# Mutating a minibinder against a DUF7718 protein

A phenylalanine sits near the N terminus of a DUF7718 domain-containing protein from the Parcubacteria group, on a strand whose backbone is available for pairing. Our 94-residue minibinder lays its second strand alongside, while its first and third helices cover the neighboring surface. Every structure and binding outcome here comes from computation, and none has been measured.

Target: MTKFVLTITPTDKIHVSFLQRKNKILKFSVHYTARVNKRWISVIRYDTAHKFWRIPHKHLFYIKKKPVIIFEKEQNYNTLFTKAYEDIKKNYQKYKENYLTNK

Starting binder: DEADRDIRRFLREFLRIVRRARRRPSRSTARFVRSQLDALVRRFARRNPGVRLTPRIFRNPDDPDDLTVEITVDGPDASDLGDRLFDAYRAFLD

This is the structural model for those sequences.
Amino acid sequence: MTKFVLTITPTDKIHVSFLQRKNKILKFSVHYTARVNKRWISVIRYDTAHKFWRIPHKHLFYIKKKPVIIFEKEQNYNTLFTKAYEDIKKNYQKYKENYLTNK
Amino acid sequence: DEADRDIRRFLREFLRIVRRARRRPSRSTARFVRSQLDALVRRFARRNPGVRLTPRIFRNPDDPDDLTVEITVDGPDASDLGDRLFDAYRAFLD
Repeated sequence: MTKFVLTITPTDKIHVSFLQRKNKILKFSVHYTARVNKRWISVIRYDTAHKFWRIPHKHLFYIKKKPVIIFEKEQNYNTLFTKAYEDIKKNYQKYKENYLTNK
Repeated sequence: DEADRDIRRFLREFLRIVRRARRRPSRSTARFVRSQLDALVRRFARRNPGVRLTPRIFRNPDDPDDLTVEITVDGPDASDLGDRLFDAYRAFLD
């Protein structure tokens, strides 16, 4: 398993985890964490965990509300992996605001 | 450019080390792989003083035969390096 923990800002990190064979991703997780109240908390996570029959999905997290699980239409792991990283890099501030305001 | 060439070289060597770790997962393999990672990280960090790379190796709690090889990227240039590293990896997947 390969993992990168990439800093966006001192309070925002992307965690990238994947299993690869040749040029094909077999499973992955792309996960944004933010520093809130002196703790690192999960804000949004894309993954291919086996417990959902390996259907790609994302978890949207909230401070006072249960997480929401959304299944992704894109089934190509290489494509979704790239999209997940780009989505978080572009939108992490919006996702963090939604976490804090339960929207 | 020369910085992007360094990043592509780092990525290729890192993925080679990860592949070796997956072939023979053992405590001696983990020690050897850590030594290789420390050397790779040191060489790259000397050429890129605005970033700090921290390697870790650990067994997955859900699959003890699977070693996870992790690099944490920090420092004032970390966000730019992260983007360039991801772009190089994306190109590798094509």

All mutations are in the binder, and each mutant is built from the running best and compared with it.

## E70D and V73L

On the binder's second strand, E70 lies against target K3 and V5 and forms a salt bridge with K3. V73 pairs with the target's backbone and touches its L6.

The mutant is predicted to be very harmful. L73 keeps the valine's contacts, but D70 loses both V5 and the salt bridge. Aspartate may be too short, though crowding by the leucine could also contribute.

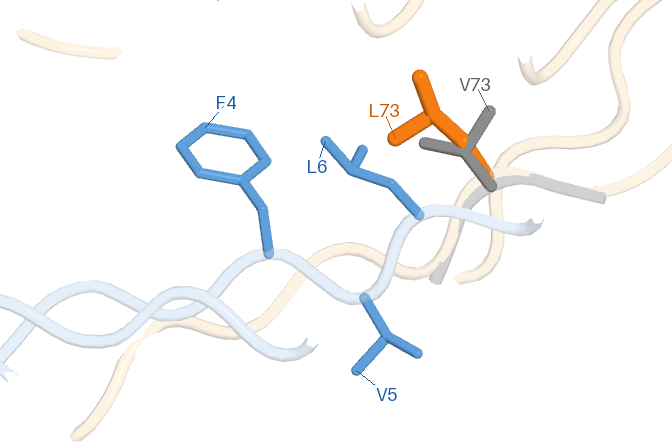
V73L near target F4, V5 and L6, with the old side chain gray, the new one orange and the target's residues blue. Dashes in these pictures mark polar contacts in a single prediction; a bond that most other predictions lack is treated as absent in the text.

## V18T and D66L

V18, in the first helix, grazes target M1 and T2. Loop residue D66 hydrogen-bonds to the backbone of that methionine.

This pair is predicted to be helpful and becomes the running best. T18 settles against target T2, while L66 gives up the hydrogen bond and skims target K27. Binder L15 now meets target F18, and binder D63 forms a salt bridge with K27. The gain may come from this resettling, and neither mutation can claim it alone.

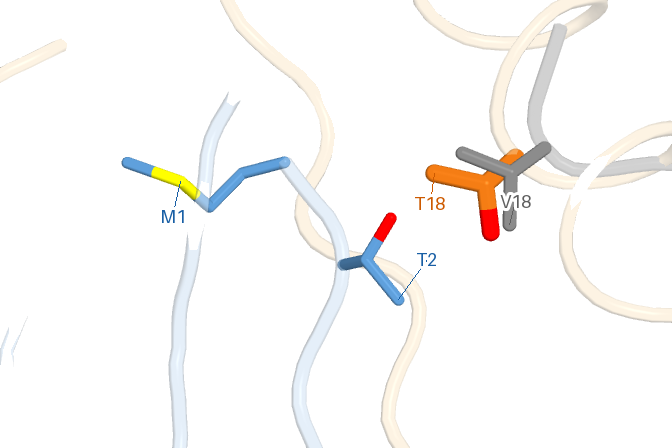
V18T beside target M1 and T2.

## L67K, V69L, V73A and D74H

These all lie on the pairing strand. L67, V69 and V73 make backbone hydrogen bonds along the target from M1 to T7, and D74 hydrogen-bonds to T7.

The prediction is very harmful, and the binder can no longer be placed reliably. Perhaps so many changes unsettle the strand, but there are no trustworthy contacts to inspect.

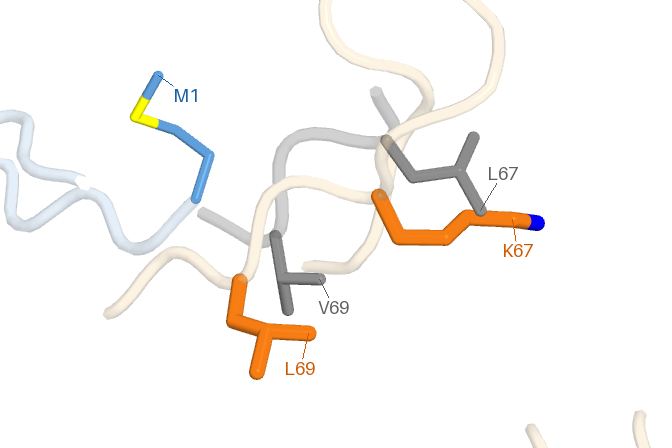
V69L and L67K near target M1.

## L67S, A78L, G82A and L93M

L67 pairs with target M1. In the third helix, A78 brushes target T7, G82 brushes L6 and Y85, and L93 contacts N23, I25 and N78.

Together they are predicted to be strongly harmful. S67 still pairs, and binder L78 and A82 gain contacts, but M93 leaves target I25 and N78, and binder Y89 loses target Q20. Added bulk may push the helix out of place.

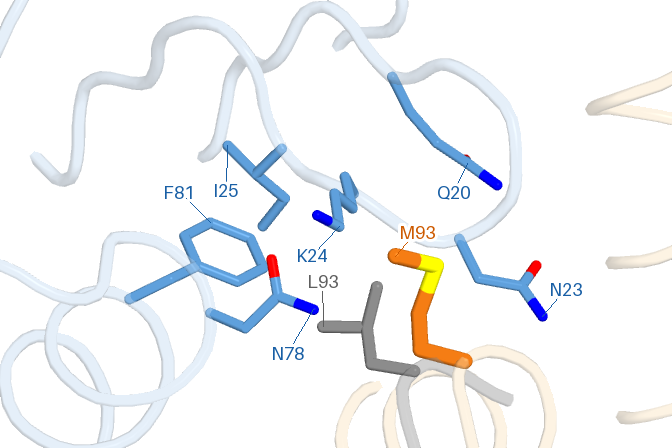
L93M among target Q20, N23, I25, N78 and F81.

## F14M, R22N, D63Q and V69W

F14, in the first helix, rests on target T2 and F4. Loop residues R22 and D63 reach target L19 and Q20, and K27, respectively. V69 pairs with target M1 and K3.

This set is predicted to be very harmful. M14 keeps its partners, N22 only grazes target M1, and Q63 trades a salt bridge for a hydrogen bond. W69 adds contact with target T2, while binder L15 and T18 lose their hold, suggesting that tryptophan displaces the first helix.

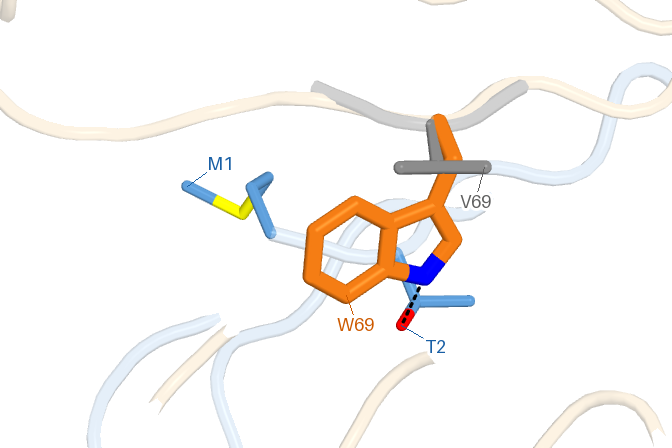
V69W beside target M1 and T2.

## R22S, D74S, F92Y and L93V

R22 contacts target L19 and Q20, and D74 hydrogen-bonds to T7. At the binder's tail, F92 and L93 touch target N23, with L93 also reaching I25 and N78.

These are predicted to be harmless but no improvement, so they are left behind. S22 finds the backbone of target M1, S74 and Y92 make only faint contact, and V93 keeps just N23. These peripheral contacts appear negotiable.

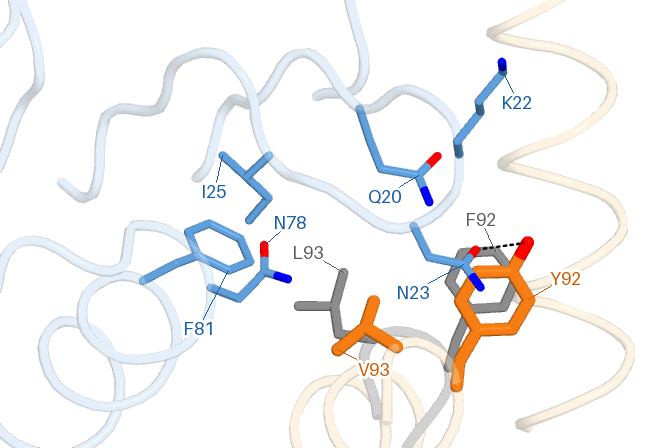
L93V and F92Y near target Q20, N23, I25 and N78.

## L15F, R22W, D62E and A78G

L15, in the first helix, sits against target F18, and R22 against L19 and Q20. Loop residue D62 has no lasting partner, and A78 brushes target T7.

The combination is predicted to be harmful. F15 retains target F18, but W22 and E62 hardly engage, G78 lets go, and binder D63 loses its salt bridge. The aromatics may fit poorly, or glycine may loosen the third helix.

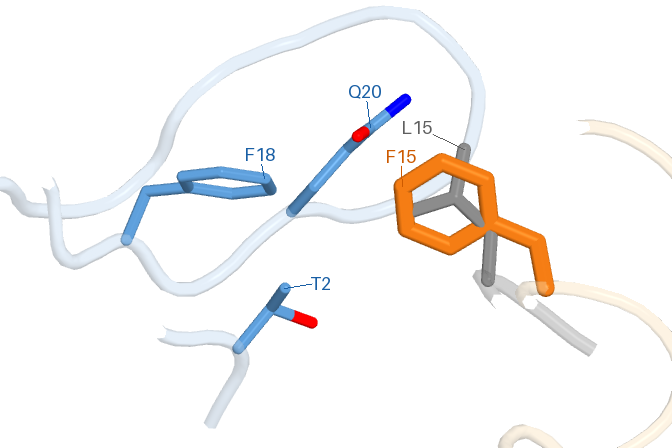
L15F near target T2, F18 and Q20.

## T18V, D62E, E70M and Y89L

T18 touches target T2, D62 is free, and E70 contacts target K3 and V5. Y89, in the third helix, lies against target F18 and F81 and hydrogen-bonds to Q20.

The mutant comes out as harmless in the prediction, and the running best stands. V18 keeps T2, E62 stays free, M70 covers K3 and V5 without a salt bridge, and L89 keeps both phenylalanines. Nonpolar contact seems to matter more here than the polar bonds.

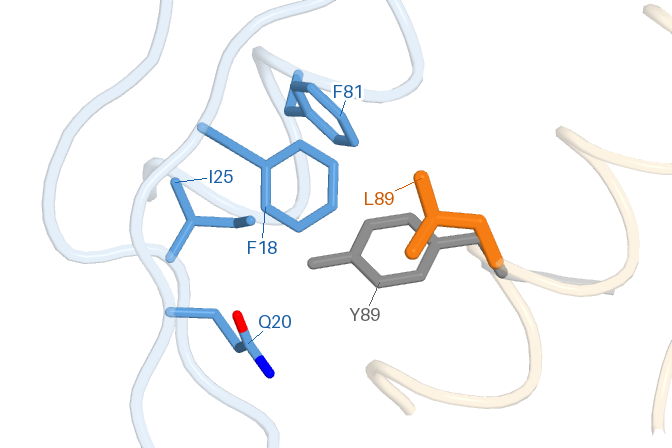
Y89L among target F18, Q20, I25 and F81.

## R22E and I71G

R22 contacts target L19 and Q20, while I71 pairs with the backbone of target K3 and V5.

Even with a glycine in mid-strand, the change is predicted to be harmless, though it earns no place in the design. G71 preserves the pairing, which needs no side chain, and binder F10 now meets target F4. E22 forms a salt bridge with target R21, possibly offsetting some cost of the glycine.

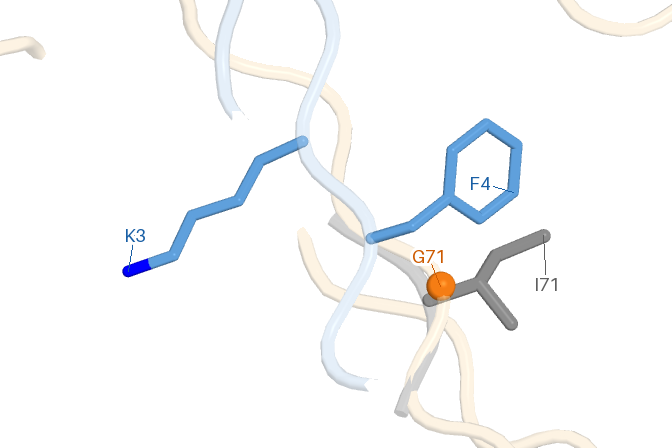
I71G beside target K3 and F4.

## T72E and D83N

Strand residue T72 touches target V5. D83, in the third helix, hydrogen-bonds to target Y85 and forms a salt bridge with K89.

The predicted effect is neutral, and neither is kept. E72 holds V5 and adds a salt bridge to target K13, while N83 has only a hydrogen bond to K89. The gain and loss may cancel, or both may be small.

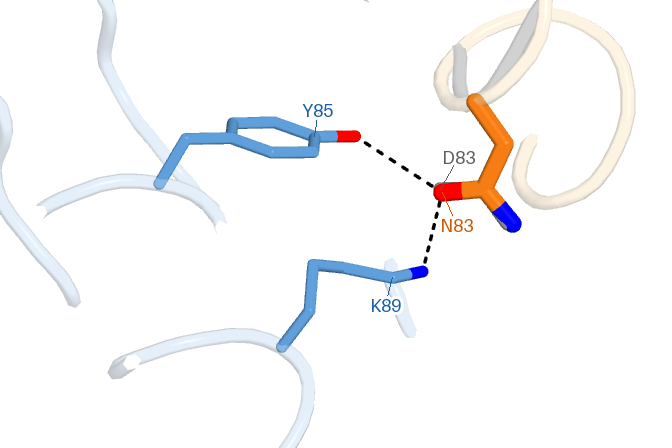
D83N beside target Y85 and K89.

## E70Y, I71F, T72M and V73L

These consecutive strand residues run along target K3 through T7, with E70 supplying the salt bridge to K3.

Enlarging them all is predicted to be severely harmful. The pairing survives and F71 reaches target F4, but the salt bridge goes, and binder F14, L15 and T18 lose contacts. A bulkier strand probably crowds out the first helix. V73L has now appeared in two poor mutants, though never alone.

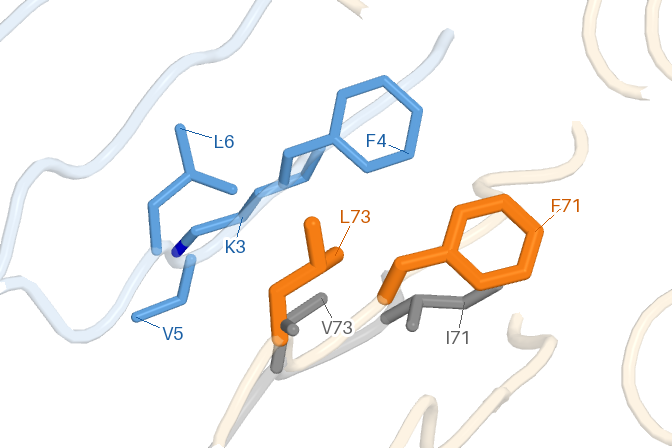
V73L and I71F along target K3, F4, V5 and L6.

## F14Y and I71M

F14 covers target T2 and F4, and I71 pairs with K3 and V5.

Both together are predicted to be harmless, leaving the running best unchanged. Y14 retains the ring's contacts and hydrogen-bonds to the backbone of target K3, while M71 touches F4. Flexible methionine presumably fits without forcing its neighbors aside, but the extra contacts bring no evident benefit.

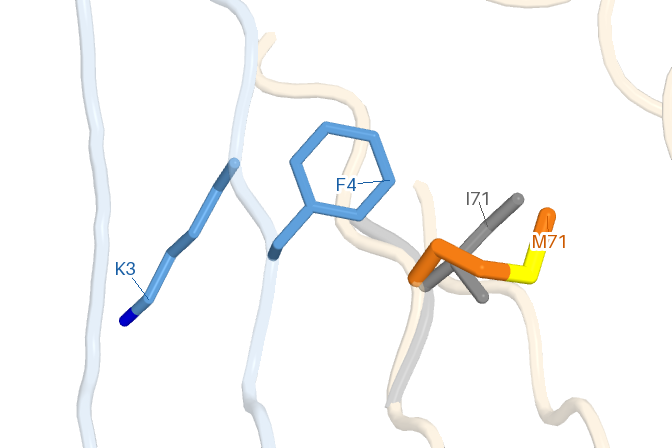
I71M next to target K3 and F4.

## L15Q and A78N

L15 leans on target F18, and A78 lightly touches target T7.

These polar replacements are predicted to be very harmful. Q15 leaves F18 and only skims target Q20, binder N78 finds no stable partner, and binder Y89 loses target F81. An amide likely suits this aromatic patch poorly, although asparagine could also weaken the third helix.

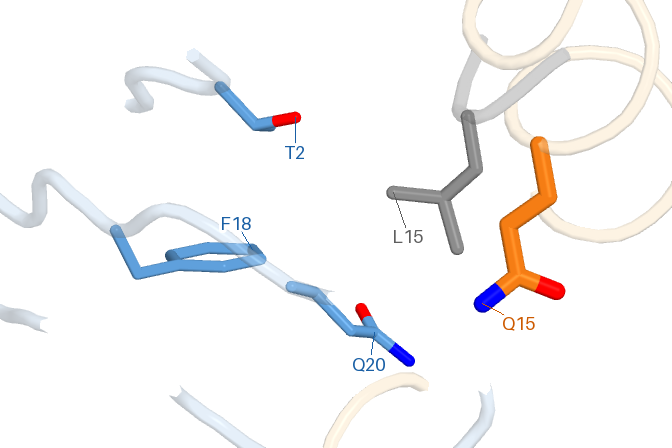
L15Q near target T2, F18 and Q20.

## R22N, T68A, V73A and F86V

R22 contacts target L19 and Q20. On the strand, T68 touches target M1 and K3, and V73 touches L6. F86, in the third helix, spans target F81, T82 and Y85.

Shrinking all four is predicted to be harmless, without displacing the running best. N22 grazes M1, A68 keeps K3, A73 still pairs but leaves L6, and V86 keeps Y85. The interface seems to absorb smaller side chains, so V73A alone probably does not explain the earlier unplaceable binder.

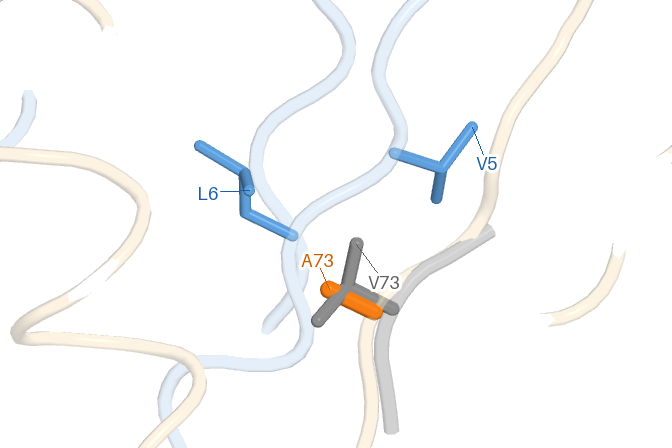
V73A beside target V5 and L6.

## L66W, E70N, L85V and F92I

L66 skims target K27, and E70 contacts K3 and V5. In the third helix, L85 grazes target F4 and F92 touches N23.

A strongly harmful effect is predicted. W66 only brushes target M1, V85 shifts to L6, I92 disengages, and binder L67 stops pairing with M1. Like aspartate, N70 loses V5 and the salt bridge. A short side chain there, or fraying at the strand's start, could be responsible.

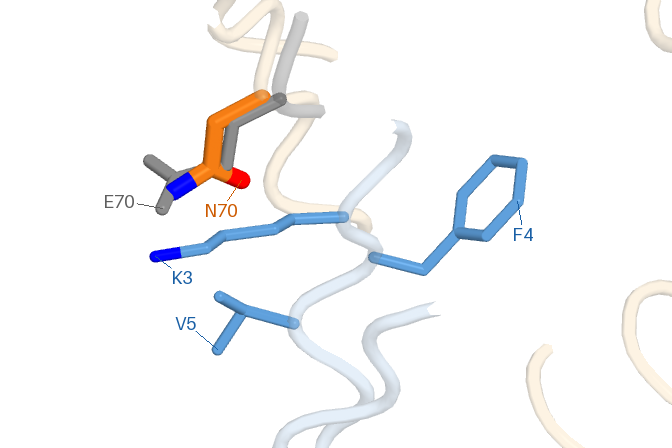
E70N beside target K3, F4 and V5.

## L66E, T72E, S79A and D87Y

L66 skims target K27, and T72 touches V5. In the third helix, S79 contacts target I8 and hydrogen-bonds to K89, while D87 has no regular partner.

This mutant is predicted to be helpful, and all four mutations enter the running best. E66 lies against target M1 and takes over the K27 salt bridge from binder D63. E72 and binder D74 both pair with target K13. A79 loses its hydrogen bond, but Y87 rests on target Y85 and E86 and hydrogen-bonds to the latter. Matching charges and wider helix coverage plausibly share the credit.

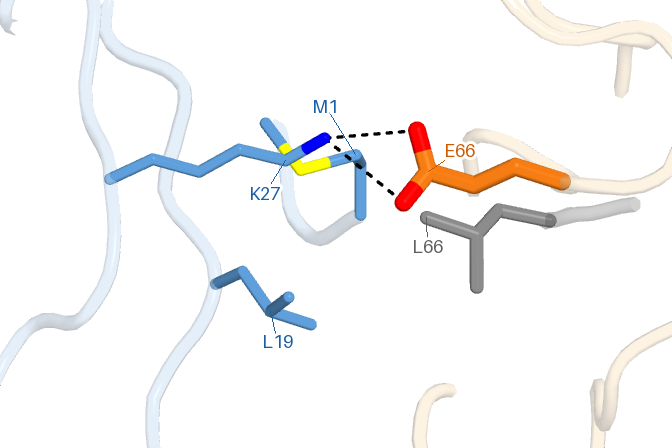
L66E near target M1, L19 and K27.

## R22E and D83N

In the updated design, R22 has no persistent contact. D83 still engages target Y85 and K89.

The pair is predicted to be harmless and is not adopted. E22 gains target M1, L19 and a salt bridge to R21, while N83 keeps Y85 but loses K89. Again, exchanging one salt bridge for another seems to achieve little.

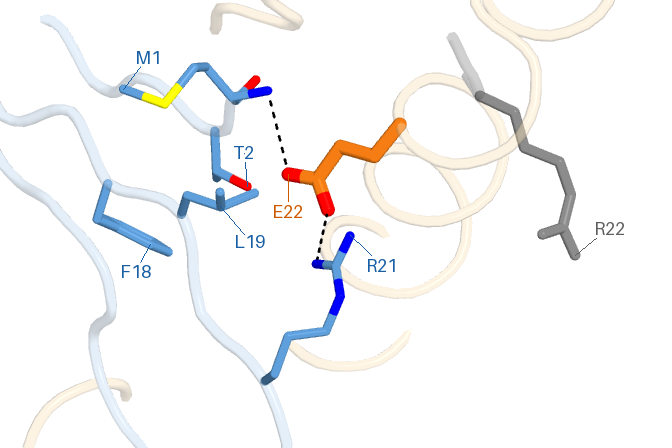
R22E near target M1, L19 and R21.

## E70Q and F86R

E70 touches target K3 and V5, with its salt bridge to K3. F86 covers target F81, T82 and Y85.

These are predicted to be harmful. Q70 keeps both neighbors without the charge. R86 forms a salt bridge with target E86 but leaves F81, and binder D74 loses target K13. Since uncharged M70 and small V86 were tolerated in other mutants, placing a charge by the aromatic patch is a plausible, unproven cause.

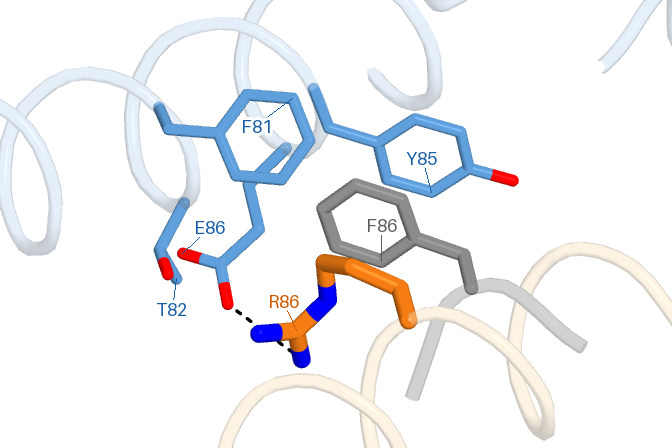
F86R beside target F81, T82, Y85 and E86.

## What this target wants

The best design overall carries V18T, D66E, T72E, S79A and D87Y. It is predicted to bind better than the start, with a confidently modelled interface.

Final binder: DEADRDIRRFLREFLRITRRARRRPSRSTARFVRSQLDALVRRFARRNPGVRLTPRIFRNPDDPDELTVEIEVDGPDAADLGDRLFYAYRAFLD

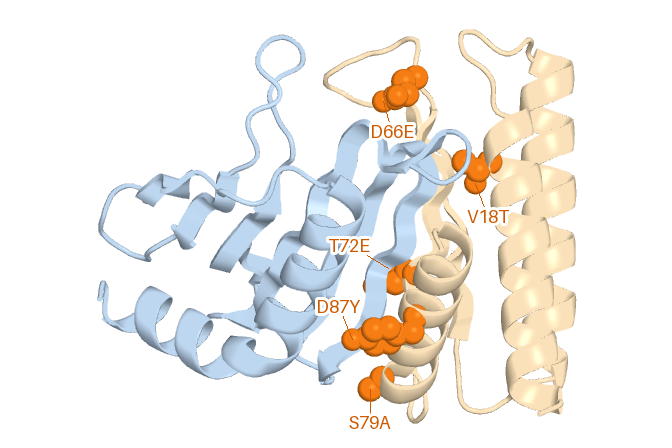
The final complex, with the target pale blue, the binder pale orange and side chains that differ from the start as orange spheres.

The predictions favor a binder strand, positions 67 to 73, that pairs with target M1 through T7 and carries modest side chains facing the first helix. Position 70 appears to need enough length to span target K3 and V5, as glutamate and methionine do.

Around that strand, the models favor an aromatic at binder 14 over target F4, and hydrophobic side chains at 15, 86 and 89 against target F18, F81 and Y85. The best design adds acids at 66, 72 and 74 facing target K27 and K13, and a tyrosine at 87 on the target's helix. Binder 22 and 83 look flexible in what they accept.

Judging from mutants with several changes each, the predictions argue against extra bulk at binder 69 and 73, short polar residues at 70, glutamine at 15 and arginine at 86.